# A nanobody against a Terriglobales glyoxalase superfamily protein

The target was a glyoxalase/bleomycin resistance protein/dioxygenase superfamily protein from Terriglobales.

Target sequence: MRLDPAPPIAKTLFEGVNPILRIDSLTISLDYYVRTLGFKIQWEAPFFVCVSRDRCHLFLSEGDQGHRGTWIWAGVTDVDALFAEYTAAGARIRHPPTNYPWGREMQVADPDGNILRLGCETKGSEATGEWLDMEGHRWDFIKGRWHREV

Starting nanobody, numbered sequentially along the chain: QVQLVESGGGSVQAGGSLRLSCAASGSISDLLLMAWFRQAPGKGREGVAVIVLGEPVRDAVKGRFTISQDNAKNTLYLQMNSLKPEDTAMYYCAALDKRRAFSDAPVSPEQYYWGQGTQVTVSS

Here is the predicted structure of the unmutated complex.
Amino acid sequence: MRLDPAPPIAKTLFEGVNPILRIDSLTISLDYYVRTLGFKIQWEAPFFVCVSRDRCHLFLSEGDQGHRGTWIWAGVTDVDALFAEYTAAGARIRHPPTNYPWGREMQVADPDGNILRLGCETKGSEATGEWLDMEGHRWDFIKGRWHREV
Amino acid sequence: QVQLVESGGGSVQAGGSLRLSCAASGSISDLLLMAWFRQAPGKGREGVAVIVLGEPVRDAVKGRFTISQDNAKNTLYLQMNSLKPEDTAMYYCAALDKRRAFSDAPVSPEQYYWGQGTQVTVSS
Repeated sequence: MRLDPAPPIAKTLFEGVNPILRIDSLTISLDYYVRTLGFKIQWEAPFFVCVSRDRCHLFLSEGDQGHRGTWIWAGVTDVDALFAEYTAAGARIRHPPTNYPWGREMQVADPDGNILRLGCETKGSEATGEWLDMEGHRWDFIKGRWHREV
Repeated sequence: QVQLVESGGGSVQAGGSLRLSCAASGSISDLLLMAWFRQAPGKGREGVAVIVLGEPVRDAVKGRFTISQDNAKNTLYLQMNSLKPEDTAMYYCAALDKRRAFSDAPVSPEQYYWGQGTQVTVSS
């Protein structure tokens, strides 16, 4: 006797992603994200806020959700223009715009040690530059290989 | 549409406890968050506690209040312990749906779903 056929596998779409960043103070973080990094408040709830800039949405959690020191990569159209904006606004630049084989990016810190890696297409006229890893170690690209500084 | 109905308010002596309830009905499967707010006479409305995507974040009163929910009954709770006279306020349940939360337009407080509130009075 044949068993009934399995039901069709339902198909679904990923509709986006919203990183949850753990922070100590919404007052401090909202001032930084809004005034310095150019985000807007998308919505607010007690101790939990969504900030957005263009298509990028971030959750800021003043509480038990999220983990400190989260790294986020976000694509931007022009990281050098953004670097000029952020420098003028006093953003916490962890590492300046640098070419890599995978793209051109800078690292921007928030008050709680979360890192925004903001990247665009590699600038073909510039060589691969220094990499600053999550532990603070610096790496140089020499003769096609990465070499960690002592 | 979502309807929110608070209950469980009342009068209590300082040091006492109350449990507030918020029964949610309607299109509740799409809610992103549910929260408690309060408003004392002559003051602005302030946030008390929130559950976002099913998880509590924190409370405004240094661990004296615990927010929770019963998914089977679609009910949000606020357990209020060690009550003080300064906790006297109208307590409101609020919710925000995912569609509105993830739209391109910012969300103002008027666009949240709100209950009518339940009064809590704490005497010395």

All structures and changes in binding described here were predicted by computation, and none was measured.

## CDR3 beside target Trp43

The first variant swapped Ala101 to Tyr in the binder's CDR3, where the alanine lay against target Trp43 and hydrogen-bonded to it through the backbone. Predicted affinity was far lower, and the complex could not be modelled reliably. The site probably had room for a methyl group but not a phenol ring.

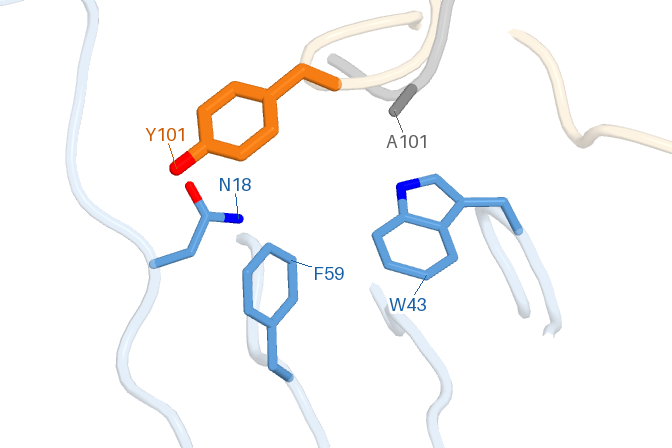
Ala101 to Tyr, with the old side chain in gray, the new one in orange, and target Asn18, Trp43 and Phe59 in blue. The close-ups each come from a single predicted structure, whose polar contacts are dashed; only those that persist from model to model count as bonds in the text.

## The target's Pro46 loop and Lys40

Two CDR2 swaps came together, Val57 to Asn and Asp59 to Tyr. Val57 rested on target Phe47 and Phe48 and made a main-chain hydrogen bond with target Asp64, while Asp59 only grazed Phe47. This was a much poorer predicted binder than the parent sequence, with no dependable placement on the target. A polar amide may have suited the two aromatic rings badly, but the swaps could not be judged separately.

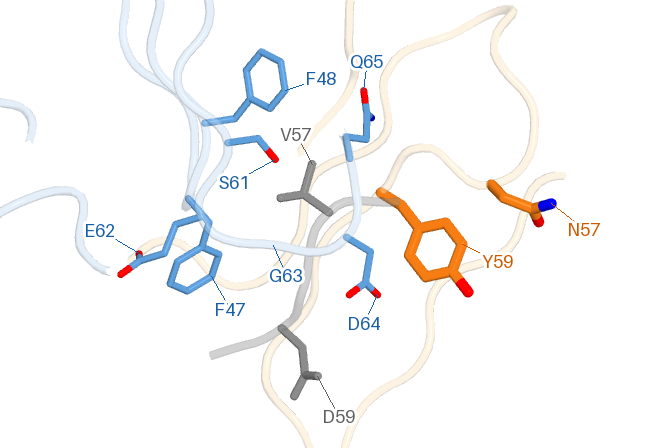
Val57 to Asn and Asp59 to Tyr, laid onto the earlier design's pose, with target Phe47, Phe48 and Ser61 through Gln65.

The next variant combined Val50 to Leu in CDR2 with Pro106 to Leu in CDR3. The valine had touched target Pro46, and the proline target Lys40. Predicted affinity fell far below the parent's, and no convincing complex emerged. Either leucine might have been too long for its site.

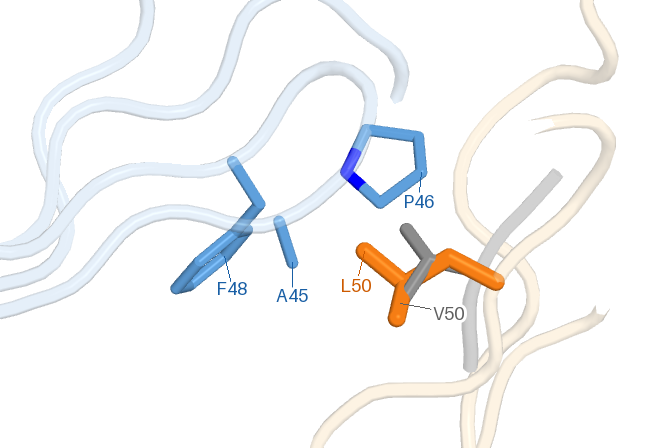
Val50 to Leu, with target Ala45, Pro46 and Phe48.

Arg58 to Leu replaced a CDR2 side chain that stretched across target Phe47, Glu62 and Gly63. The result was a far poorer predicted binder whose position was uncertain. Leucine offered hydrocarbon for the ring, but the acidic Glu62 probably called for a longer, positively charged neighbor.

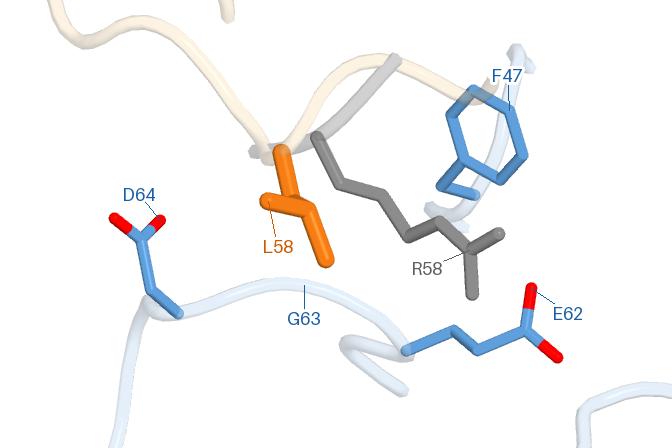
Arg58 to Leu, with target Phe47, Glu62, Gly63 and Asp64.

Leu53 to Ile was then paired with Pro106 to Leu. Binder Leu53, in CDR2, only brushed target Phe59, while Pro106 sat against target Lys40. Predicted affinity was again far lower, with no trustworthy structure to inspect. The recurrence of Leu106 made it a suspect, although it was never tested alone.

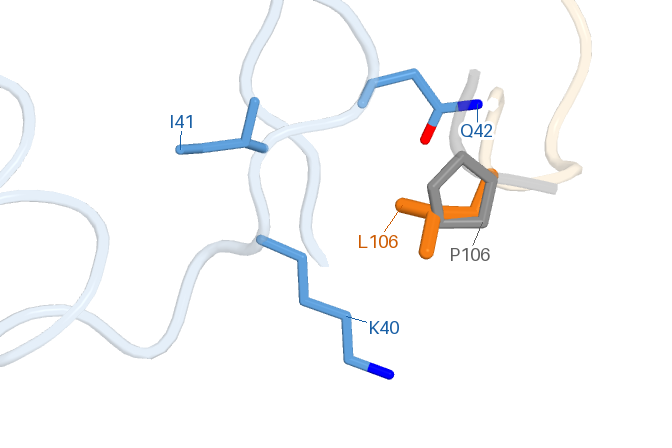
Pro106 to Leu, with target Lys40, Ile41 and Gln42.

## The target strand at Gln42 and Trp43

In CDR1, Leu32 to Ile altered a side chain that leaned on target Trp43. Predicted affinity was essentially unchanged, and the swap was not kept. Isoleucine met the same ring, suggesting that this hydrophobic contact tolerated either branching pattern.

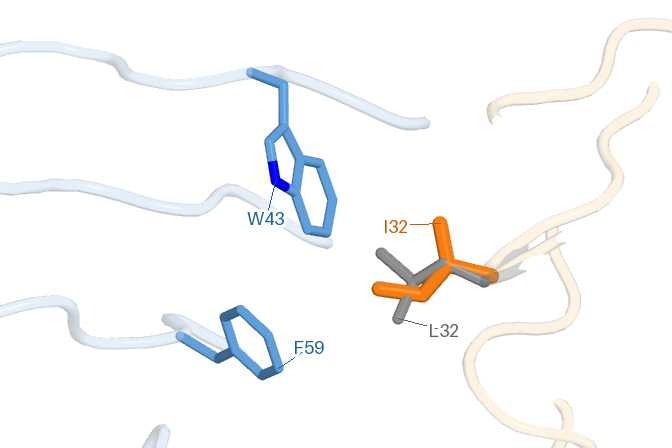
Leu32 to Ile, with target Trp43 and Phe59.

Val107 to Ser changed a CDR3 residue that paired its backbone with that of target Gln42 and also touched Trp43. The variant was a poorer predicted binder. Serine hardly reached Gln42, and binder Ala105 lost its own backbone hydrogen bond to that residue. Valine favors an extended chain, so it may have held this stretch in shape to bond with the target strand.

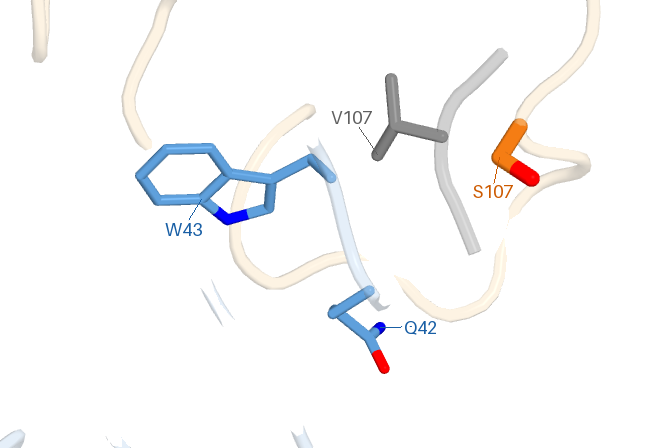
Val107 to Ser, with target Gln42 and Trp43.

## From target Trp43 to Phe47

Asp59 to Ile revisited the CDR2 residue at the fringe of target Phe47. Predicted affinity dropped sharply, and the nanobody could not be placed with confidence. So faint a contact did not explain the loss. Since both variants lacking Asp59 fared badly, it perhaps supported the binder's own loop conformation.

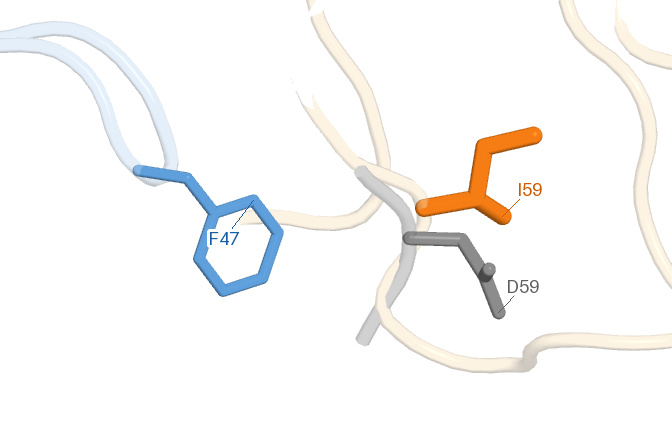
Asp59 to Ile, with target Phe47.

Near the start of CDR3, Leu96 to Thr shortened another side chain in contact with target Trp43. This gave a much poorer predicted binder and no reliable model of the complex. Threonine, smaller and more polar, probably could not cover the indole ring as leucine had.

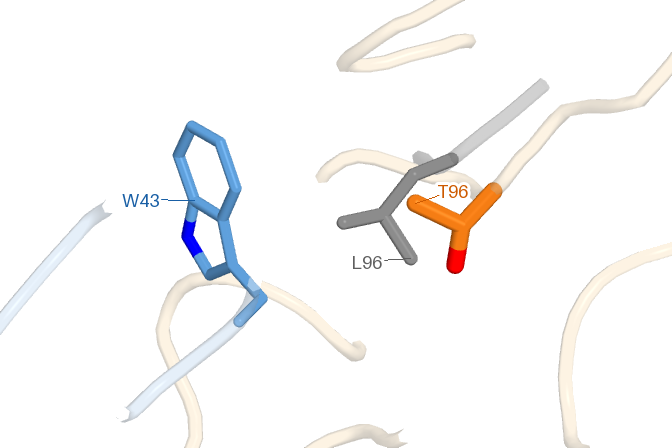
Leu96 to Thr, with target Trp43.

Val50 to Tyr changed, on its own, the CDR2 residue that sat against target Pro46. Predicted affinity was far lower than the parent's, and the binding geometry was unresolved. Together with the earlier variant carrying Leu50, this suggested a snug site with little room beyond a valine.

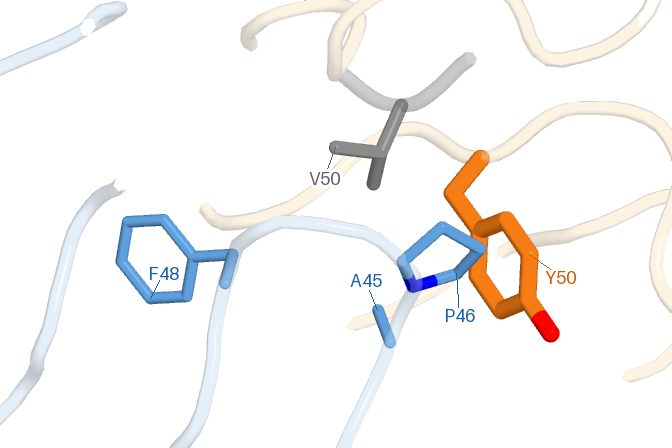
Val50 to Tyr, with target Ala45, Pro46 and Phe48.

## Along the strand from target Lys40 to Ala45

With the starting design still the parent sequence, Pro106 to Val changed the CDR3 residue lying on target Lys40. Predicted affinity was higher, and this variant became the parent. Valine kept the Lys40 contact, and binder Asp104 gained a backbone hydrogen bond to target Gln42. Meanwhile, binder Phe102 lost its packing against target Phe59, as did binder Val107 against target Trp43. A compact, β-branched residue free of proline's ring may have let CDR3 settle along the strand, in a way that leucine perhaps could not.

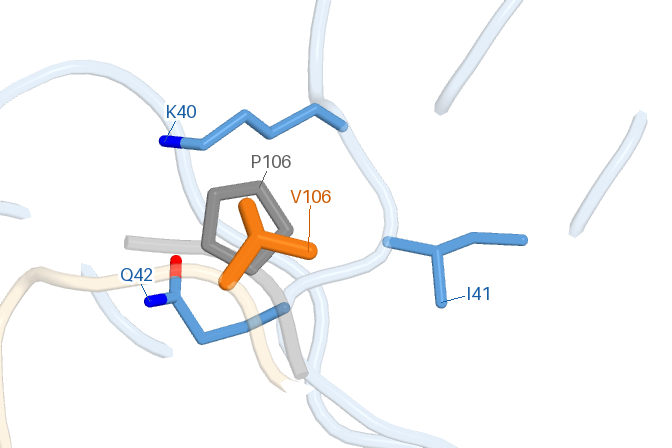
Pro106 to Val, with target Lys40, Ile41 and Gln42.

On that background, Leu33 to Trp enlarged a CDR1 side chain touching target Trp43 and Ala45. It made a better predicted binder and was carried forward. Tryptophan kept both partners, binder Phe102 regained target Phe59, and binder Asp104 formed a hydrogen bond to target His57. The broad ring probably filled the space more completely and may have adjusted how CDR3 was seated.

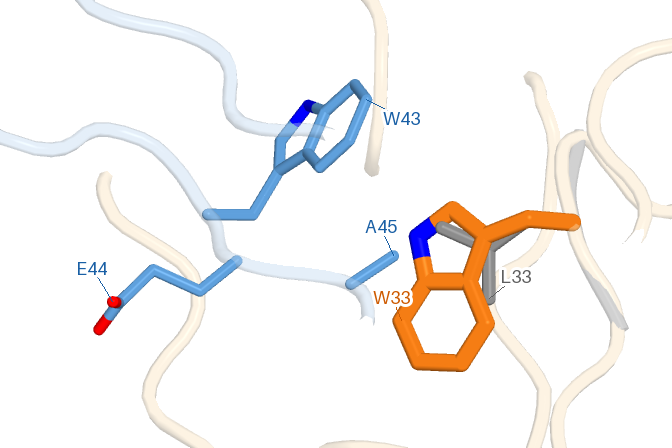
Leu33 to Trp, with target Trp43, Glu44 and Ala45.

## Backbone contacts with target Gln65 and Gln42

Glu55 to Phe in CDR2 came with Ala105 to Glu in CDR3. The old residues made backbone hydrogen bonds to target Gln65 and Gln42, respectively. Predicted affinity rose, and both swaps entered the parent sequence. The new residues made the same bonds, so the contacts did not account for the gain. Moving a negative charge away from the target's acidic Glu62 and Asp64 and toward its Lys40 might have helped, but neither swap could be credited alone.

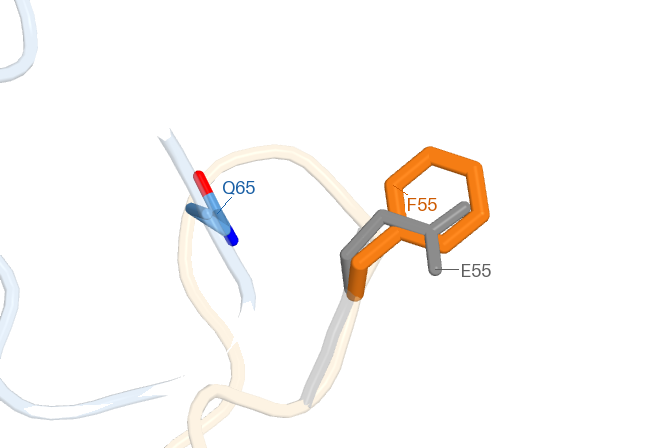
Glu55 to Phe, with target Gln65.

## Side chains facing target Glu62 and Trp43

Arg58 to Lys exchanged one basic CDR2 residue for another. In this parent, the arginine lay on target Phe47 and formed a salt bridge with target Glu62. Predicted affinity stayed about level, and arginine was retained. Lysine preserved both interactions. Set beside the leucine result, this suggested that a long, positive side chain mattered more than the particular charged group.

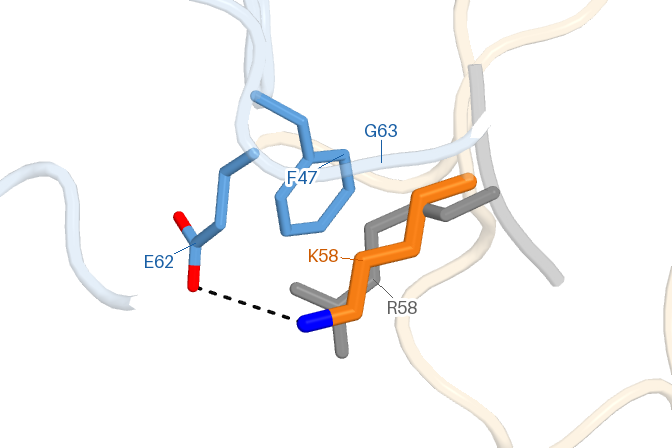
Arg58 to Lys, with target Phe47, Glu62 and Gly63.

Leu96 to Ala trimmed the CDR3 side chain on target Trp43 to a methyl group. The variant was a far poorer predicted binder and was dropped. Alanine made no consistent contact with the target, binder Ala101 lost its backbone hydrogen bond to Trp43, and binder Phe102 came away from target Phe59. As with threonine, the likely cause was missing hydrophobic bulk, which seemed also to brace the nearby part of CDR3.

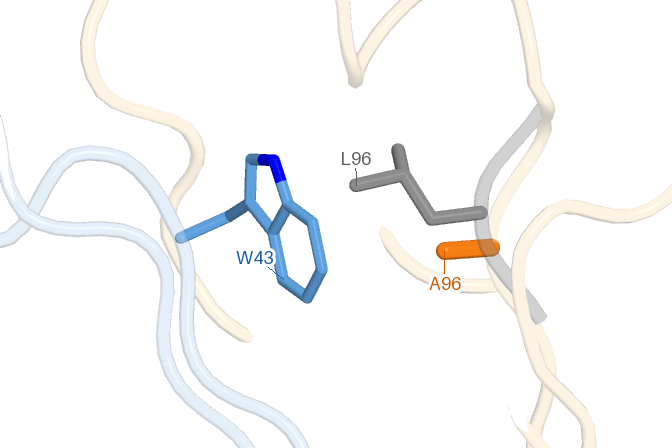
Leu96 to Ala, with target Trp43.

## The whole interface

The best design carried Leu33 to Trp, Glu55 to Phe, Ala105 to Glu and Pro106 to Val. Its predicted affinity was far higher than that of the starting nanobody, and its interface was modelled with confidence.

Final sequence: QVQLVESGGGSVQAGGSLRLSCAASGSISDLLWMAWFRQAPGKGREGVAVIVLGFPVRDAVKGRFTISQDNAKNTLYLQMNSLKPEDTAMYYCAALDKRRAFSDEVVSPEQYYWGQGTQVTVSS

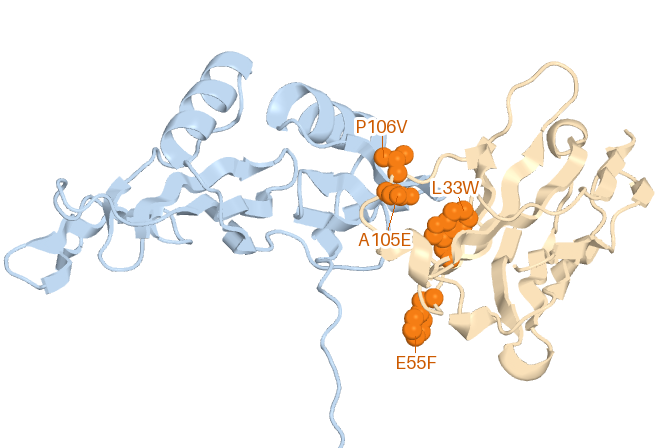
The whole final complex, with the target in pale blue, the binder in pale orange and the side chains that differ from the start as orange spheres.

The predictions favored a binder that surrounded target Trp43 with hydrophobic side chains of particular sizes: leucine or isoleucine at 32, tryptophan at 33, leucine at 96 and a small alanine at 101. Binder residues 103, 104, 105 and 107 held target Gln42 through their backbones, and valine was the best residue tried at both 106 and 107.

On the target's loops, the favored design placed binder Val50 against Pro46, Val57 against Phe47 and Phe48, and arginine or lysine at 58 beside Glu62. Binder Phe55 and Glu105 were supported only as a pair. The predictions argued against bulky rings at 50 or 101, shorter side chains at 96, serine at 107, leucine in place of the charge at 58, and replacing Asp59, despite how little of the target it touched.